Biochemist: The target is the protealysin inhibitor emfourin, from Arthrobacter: MKLTVRIGGGFAGVVSVIAVDSTILPVAQAQALAAEVDRAQLRSIEPPAAAQRRPDAQLYEVLLQDGEKRFKLHFTDESIPADVEKLVHWMRQCPDRQESLEA

The starting design is a 91-residue minibinder: NGMEPKHMRILQDIWRFYRKALRGNPKARAAVRQLFAEITEEAMASPDVSDEGFMKVIRKKAEEKRKKYPEFADVFSGIEDDLLRQVRAAQ

Modelled complex:
């Protein structure tokens, strides 16, 4: 499975991209990704109701690719669930993460 | 590109914290947003992508904001200290 988070908006047009791909990980780390994805309940999260977006809000796009299944969710820093925040934090601490910027 | 991914990560993390901390003060939030935008703009344009180069941009822009908005000087000083601490921790 591959988890990609794109973080942008707020104060600039630059997008931070973090990805963790279990197909290139040792089994232990691949199992850790699967456990973190399950803990965040990504496959069952109801997207937040449309709310007034503030122009300075930080934006999150969460993409889970699980075989042929694809789950895409959008949040702001005001609507992102706590368990999804913990998942993003875990990804930032993951030594095997892929990190880049999109301008 | 003129910016390291870890530097943008630090800006995004600290911005998220201060955006929440200042939700009761829209004027301060707008001024802080300008600070983060200007750091990003100058860092992206700079040929110096090192940690030292990024810290110089942070110090320069925080000083400019303290002069422009003296009523928020303590806020800008706190942000400068937090940003510099995070850059040093990521070295």
């Amino acid at each position: 499975m591959k988890l990609t988070v794109r973080i942008g908006g707020g104060f600039a047009g630059v997008v931070s991209v973090i990805a963790v791909d279990s197909t290139i990980l040792p089994v232990a780390q691949a199992q850790a990704l699967a456990a973190e994805v399950d803990r965040a309940q990504l496959r069952s999260i109801e997207p937040p109701a449309a709310a007034q977006r503030r122009p300075d809000a930080q934006l999150y796009e969460v993409l889970l690719q699980d075989g042929e299944k694809r789950f895409k969710l959008h949040f702001t820093d005001e609507s992102i669930p706590a368990d999804v925040e913990k998942l993003v934090h875990w990804m930032r601490q993951c030594p095997d993460r892929q990190e880049s910027l999109e301008a | 590109n003129g910016m390291e991914p870890k530097h943008m990560r630090i800006l995004q993390d600290i911005w998220r914290f201060y955006r929440k901390a200042l939700r009761g003060n829209p004027k301060a939030r707008a001024a802080v947003r300008q600070l983060f935008a200007e750091i990003t703009e100058e860092a992206m344009a700079s040929p110096d992508v090192s940690d030292e180069g990024f810290m110089k941009v942070i110090r320069k822009k925080a000083e400019e904001k303290r002069k422009k908005y003296p009523e928020f000087a303590d806020v800008f000083s706190g942000i400068e200290d937090d940003l510099l601490r995070q850059v040093r921790a990521a070295q």

Structural biologist: All the structures and effects here are predicted rather than measured, and real binding may differ.

Biochemist: Does M8F with R16L favour binding or disfavour it?

Structural biologist: It is predicted to favour it, so this variant becomes the running best. In the binder's first helix, M8 lies against target F11, V14 and L101. F8 keeps those partners and adds target S16, plausibly covering this largely hydrophobic patch more fully. Binder L16 stays against target D77 but gives up arginine's hydrogen bond to Y60 and salt bridge with E85. Neither substitution can be credited alone.

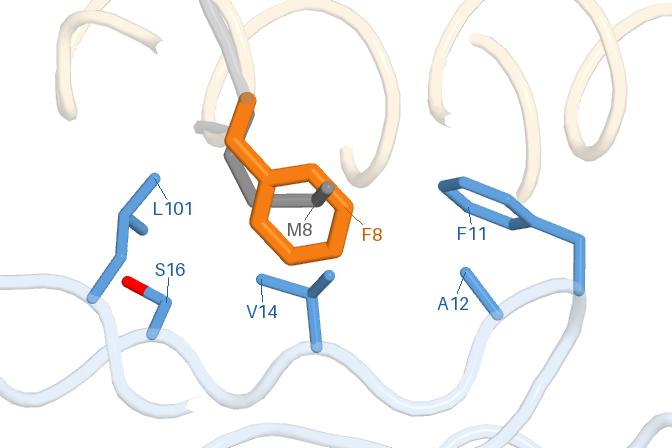
M8F beside target F11, V14, S16 and L101, with the old side chain gray, the new one orange and target residues blue. Only one of the repeated predictions is pictured each time, with dashes for its possible hydrogen bonds; only those that persist from model to model count as bonds in the text.

Biochemist: Imagine the running best with only R9Y, R19W and A37L added. How would its affinity compare?

Structural biologist: The predicted affinity is much lower. Binder Y9 reaches target S16, V17 and I18 but loses the salt bridge with E99. Binder W19 merely rests on target D56, where arginine paired with D56, D77 and E78. In the binder's second helix, L37 gains contact with target A12. The lost charge pairs probably outweigh the added packing.

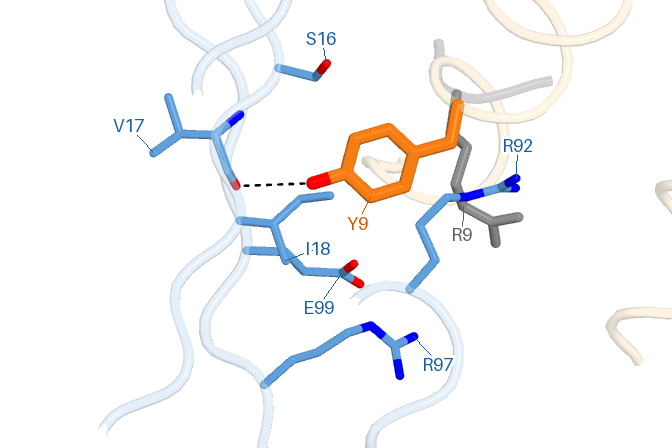
R9Y with target S16, V17, I18, R92 and E99.

Biochemist: Do R33N and F36W weaken or strengthen the binder's grip?

Structural biologist: They weaken the modelled grip. Binder R33 hydrogen-bonds to the backbone of target G10 and P55 and lies against F11 and D56, whereas the shorter asparagine makes no lasting contact. Binder W36 meets target F11 just as phenylalanine does. That makes the lost arginine the likelier cause, though the larger ring may contribute.

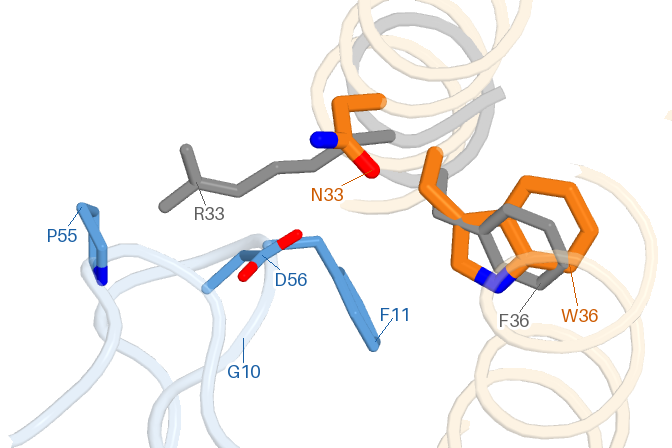
R33N and F36W with target G10, F11, P55 and D56.

Biochemist: If we introduce R33D, A37F and T40I, should we expect improvement?

Structural biologist: No, expect a large decline. The binder can no longer be placed reliably on the target, so the new contacts are unknown. In the running best, binder R33, A37 and T40 face the target loop from G10 to A12. Aspartate might repel nearby target D56, and the bulkier side chains might crowd that loop.

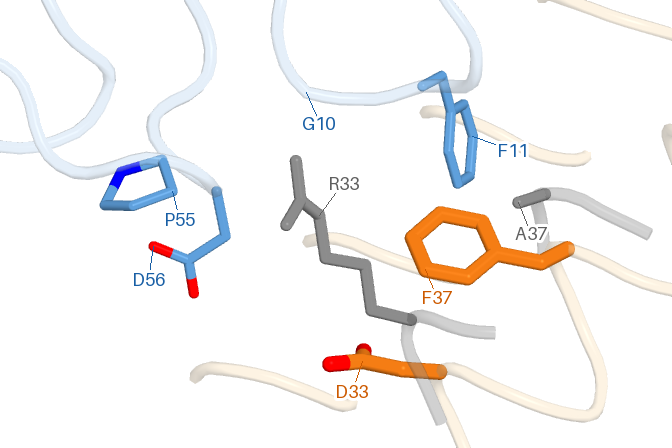
R33D and A37F with target G10, F11, P55 and D56.

Biochemist: Do R19Q and R33V make a better or a worse binder?

Structural biologist: A worse one, by prediction. Binder Q19 only grazes target D56, losing the salt bridges to D56, D77 and E78. Binder V33 just brushes target F11, and its side chain cannot replace arginine's hydrogen bonds. This acidic region seems to prefer long, positively charged partners.

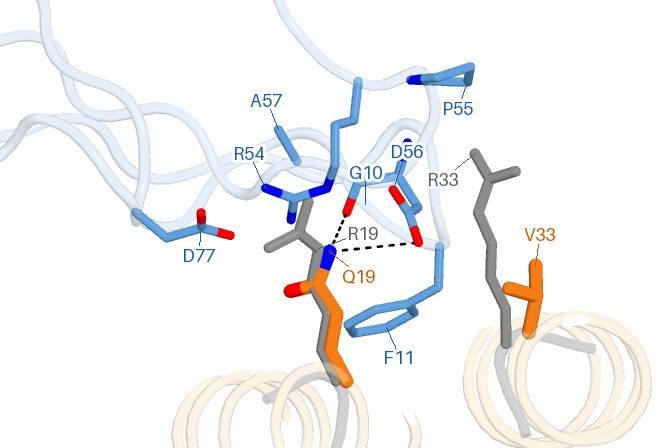
R19Q and R33V with target G10, F11, P55, D56 and D77.

Biochemist: Does combining L16R, R29S and E80K favour binding or disfavour it?

Structural biologist: Neither, the prediction suggests, so the running best stays. Binder R16 regains its bonds to target Y60 and E85, while binder S29 loses arginine's salt bridge with target D56. Binder position 80, in the fourth helix, has no persistent target contact either way. The gain and loss may cancel, or both may be minor.

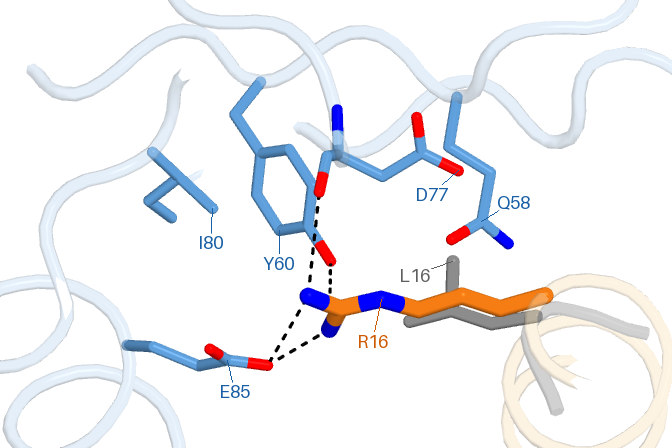
L16R with target Q58, Y60, D77 and E85.

Biochemist: Suppose a variant differs from the running best only by P5I, Q12W and T40I. How does its affinity compare?

Structural biologist: It is computed to be far lower, with no dependable arrangement of the complex. Beforehand, binder P5 sits on target E99, S100 and L101, and binder T40 on target A12. Binder Q12 hydrogen-bonds to the backbone of target I7. Tryptophan may be too large for that spot, but the other substitutions could share the blame.

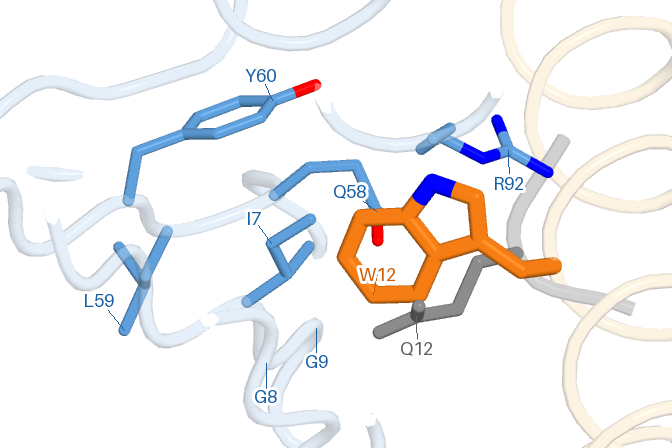
Q12W with target I7, G8, Q58, Y60 and R92.

Biochemist: Is the grip stronger or weaker with M3V and R33Q?

Structural biologist: Weaker, as modelled. Binder M3, in the opening loop, leans on target L101, which valine scarcely reaches. Binder Q33 keeps the hydrogen bond to target G10 and the contact with F11, but loses P55 and D56. Both replacements may simply be too short, and glutamine also lacks the charge.

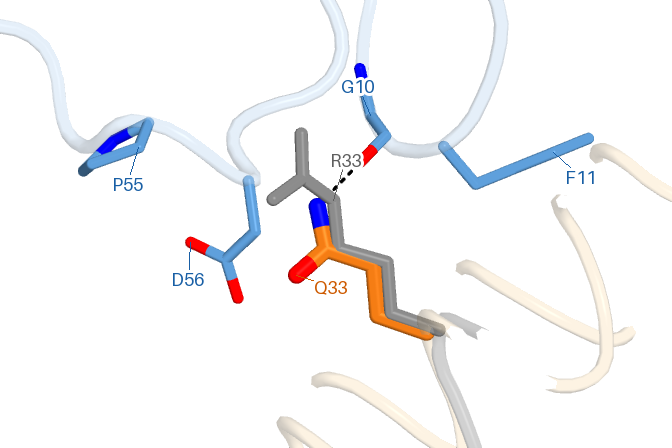
R33Q with target G10, F11, P55 and D56.

Biochemist: Should we expect R9W, Q12S and L16R to improve the binder?

Structural biologist: No, expect a steep decline. Binder W9 spreads over target I7, S16, I18 and R92, but has a hydrogen bond to E99 in place of the salt bridge. Binder S12 bonds to target Q58 and lets go of I7 and F11. Binder R16 recovers target E85. The new contacts apparently cannot make up for those of binder R9 and Q12.

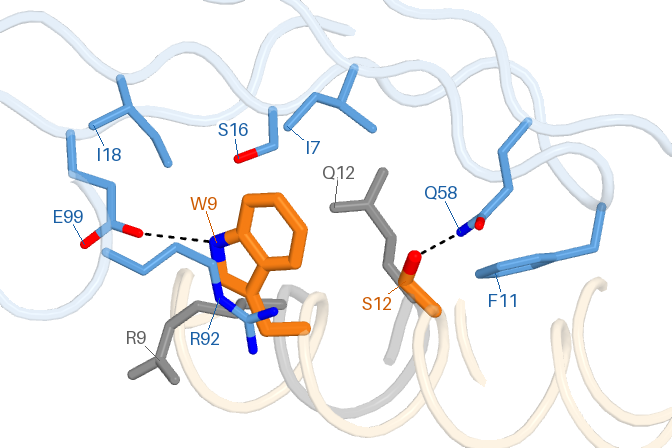
R9W and Q12S with target I7, F11, S16, Q58, R92 and E99.

Biochemist: Is the binder better or worse with D13E, R19K and A37S?

Structural biologist: Predicted to be better, and all three substitutions join the running best. Binder E13 keeps the salt bridge with target R92, using a longer side chain. Binder K19 retains the hydrogen bond to target D56's backbone and the salt bridge with D77, though not those with D56 and E78. Binder S37 adds a hydrogen bond to the backbone of target F11, which alanine hardly contacts. Any of these might account for the gain.

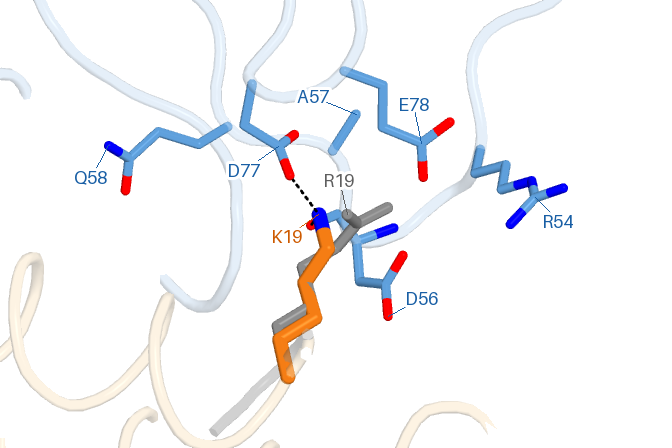
R19K with target D56, A57, D77 and E78.

Biochemist: Does E4K with S37A favour binding or disfavour it?

Structural biologist: Neither, it seems: predicted binding is comparable, and the running best is unchanged. Binder residue 4 only skims target L101 with either charge. Binder A37 loses the hydrogen bond to target F11, which suggests that this bond alone does not explain the preceding improvement.

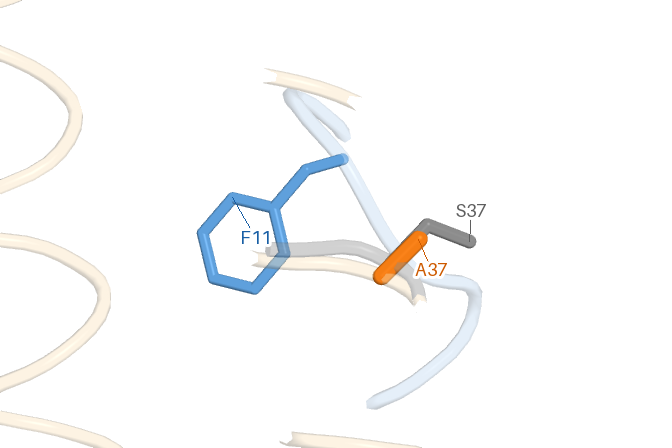
S37A with target F11.

Biochemist: Picture the running best with just Q12Y and L16N. What happens to its affinity?

Structural biologist: The predicted affinity falls sharply. Binder Y12 touches target I7, F11 and R92, but lacks glutamine's hydrogen bonds to R92 and the I7 backbone. Binder N16 largely withdraws from target Q58 and D77, where leucine rests. Tryptophan, serine and tyrosine at binder position 12 all accompany large declines, suggesting a specific fit for glutamine, although none appears alone.

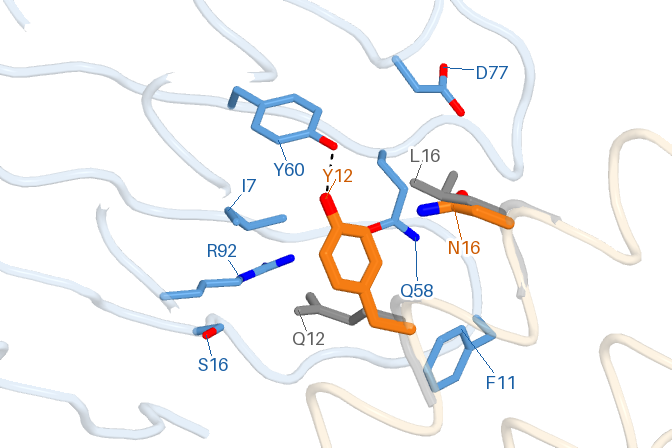
Q12Y and L16N with target I7, F11, Q58, D77 and R92.

Biochemist: Do M3E, L11P and E13R tighten or loosen the grip?

Structural biologist: They are predicted to loosen it greatly, leaving no trustworthy model of the complex to explain why. Binder L11 normally meets target F11, and proline could disrupt its helix. Binder R13 would put a positive charge by target R92, replacing a salt bridge. Binder E3 would bring a charge to hydrophobic target L101, where methionine sits.

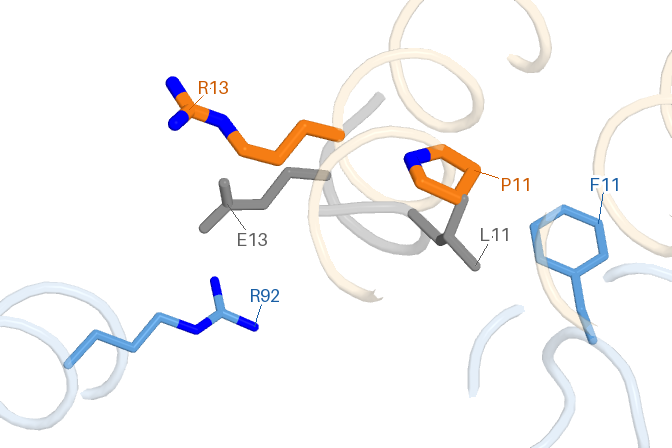
E13R and L11P with target F11 and R92.

Biochemist: If we introduce L16R, K19R and S37A, is an improvement likely?

Structural biologist: No, a decline is expected. Binder R16 gains a salt bridge with target E85, and binder R19 adds bridges with target D56 and E78, though it also approaches positively charged R54. Meanwhile, binder A37 and Q12 lose hydrogen bonds to target F11 and R92, respectively. The contacts single out no cause, but extra salt bridges evidently do not guarantee a better prediction.

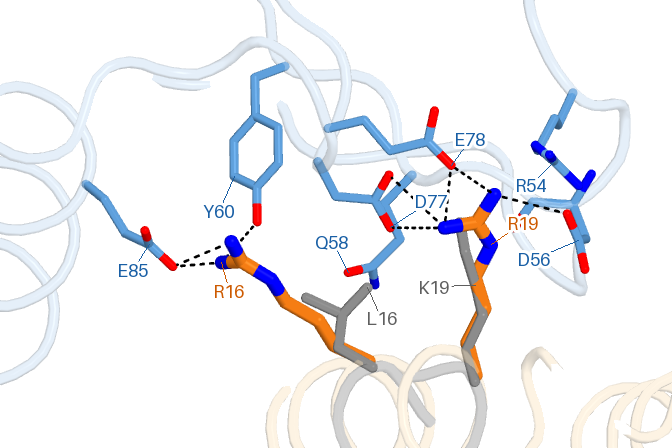
K19R and L16R with target R54, D56, D77, E78 and E85.

Biochemist: Would M3L and L11H give a better or a worse binder?

Structural biologist: A much worse one, as computed. Binder L3 keeps target L101 and adds V14, while binder H11 still touches target F11. Elsewhere, binder R33 and S37 lose hydrogen bonds to the backbone of target P55 and F11. Polar histidine may suit the target's phenyl ring less well than leucine, though the local contacts hardly explain so large a drop.

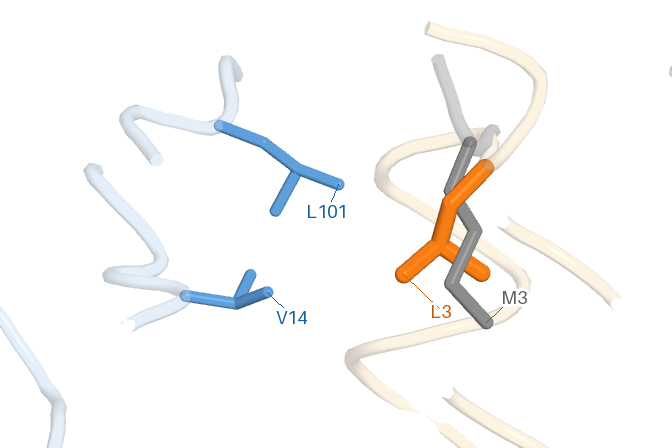
M3L with target V14 and L101.

Biochemist: Is binding favoured or disfavoured by L16N and R29Y?

Structural biologist: Disfavoured, in the prediction. Binder N16 again makes only faint contact with target Q58 and D77. Binder Y29 lies against target D56 and hydrogen-bonds to it, replacing arginine's salt bridge, while binder W15 and K19 lose their packing against that aspartate. A looser fit around this target loop may be responsible.

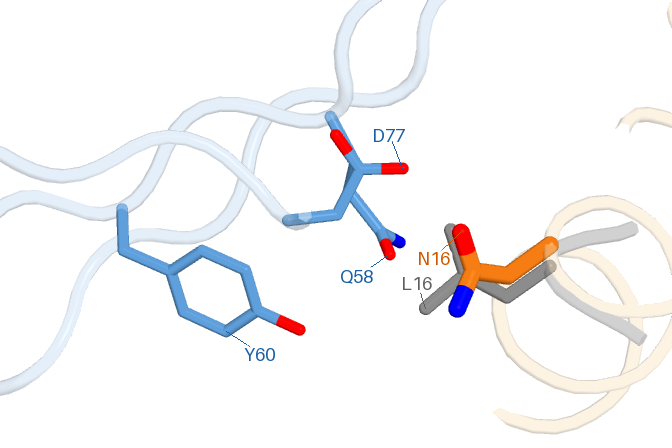
L16N with target Q58, Y60 and D77.

Biochemist: Imagine changing only F8V, F36W and T40A. How would affinity compare with the running best?

Structural biologist: It is predicted to be lower. Binder V8 keeps target V14 and L101 but loses F11 and S16. Binder W36 stays on target F11, and binder A40 touches target F11 instead of A12. Binder R9 also loses its salt bridge with target E99. Poorer coverage of the hydrophobic patch is a reasonable explanation, although F36W appears in an earlier decline too.

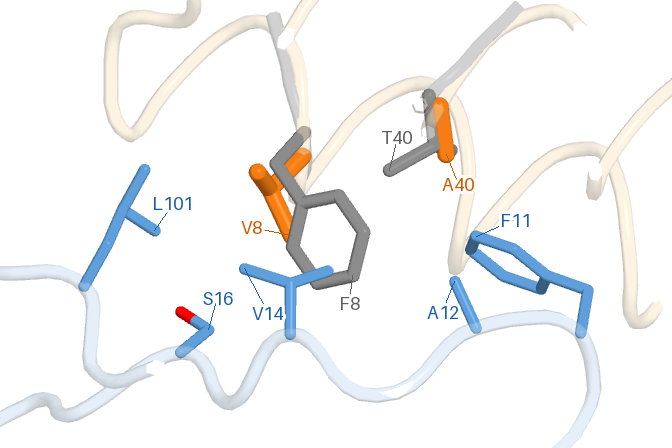
F8V and T40A with target F11, A12, V14, S16 and L101.

Biochemist: Which design is best overall?

Structural biologist: The one carrying M8F, D13E, R16L, R19K and A37S. It is predicted to be far better than the start, with a confidently modelled interface. Its sequence is: NGMEPKHFRILQEIWLFYKKALRGNPKARAAVRQLFSEITEEAMASPDVSDEGFMKVIRKKAEEKRKKYPEFADVFSGIEDDLLRQVRAAQ

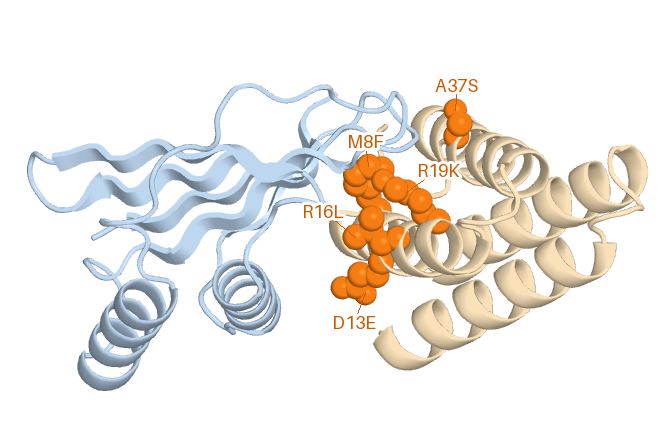
The final complex, with the target pale blue, the binder pale orange and side chains that differ from the start as orange spheres.

Biochemist: What does this target want from a binder?

Structural biologist: The predictions favour hydrophobic side chains around target F11, supplied by binder F8, L11, W15 and F36. Binder M3, P5, T40 and M44 extend that cover over target L101, A12 and V14.

Around it, they favour polar groups with suitable reach. Binder Q12 bonds to the backbone of target I7, and binder R33 to that of target G10 and P55. Every variant replacing either fares worse. Binder R9, K19 and R29 offer positive charges to target E99, D77 and D56, respectively, while binder E13 offers a negative one to target R92. Binder position 16 does well with leucine, and position 37 with a small residue, serine or alanine.

The predictions argue against trading binder charges at 9 and 19 for aromatic rings, putting proline or histidine at 11, shortening 33 or adding bulk at 37. Because the substitutions come in groups, each of these preferences remains an inference.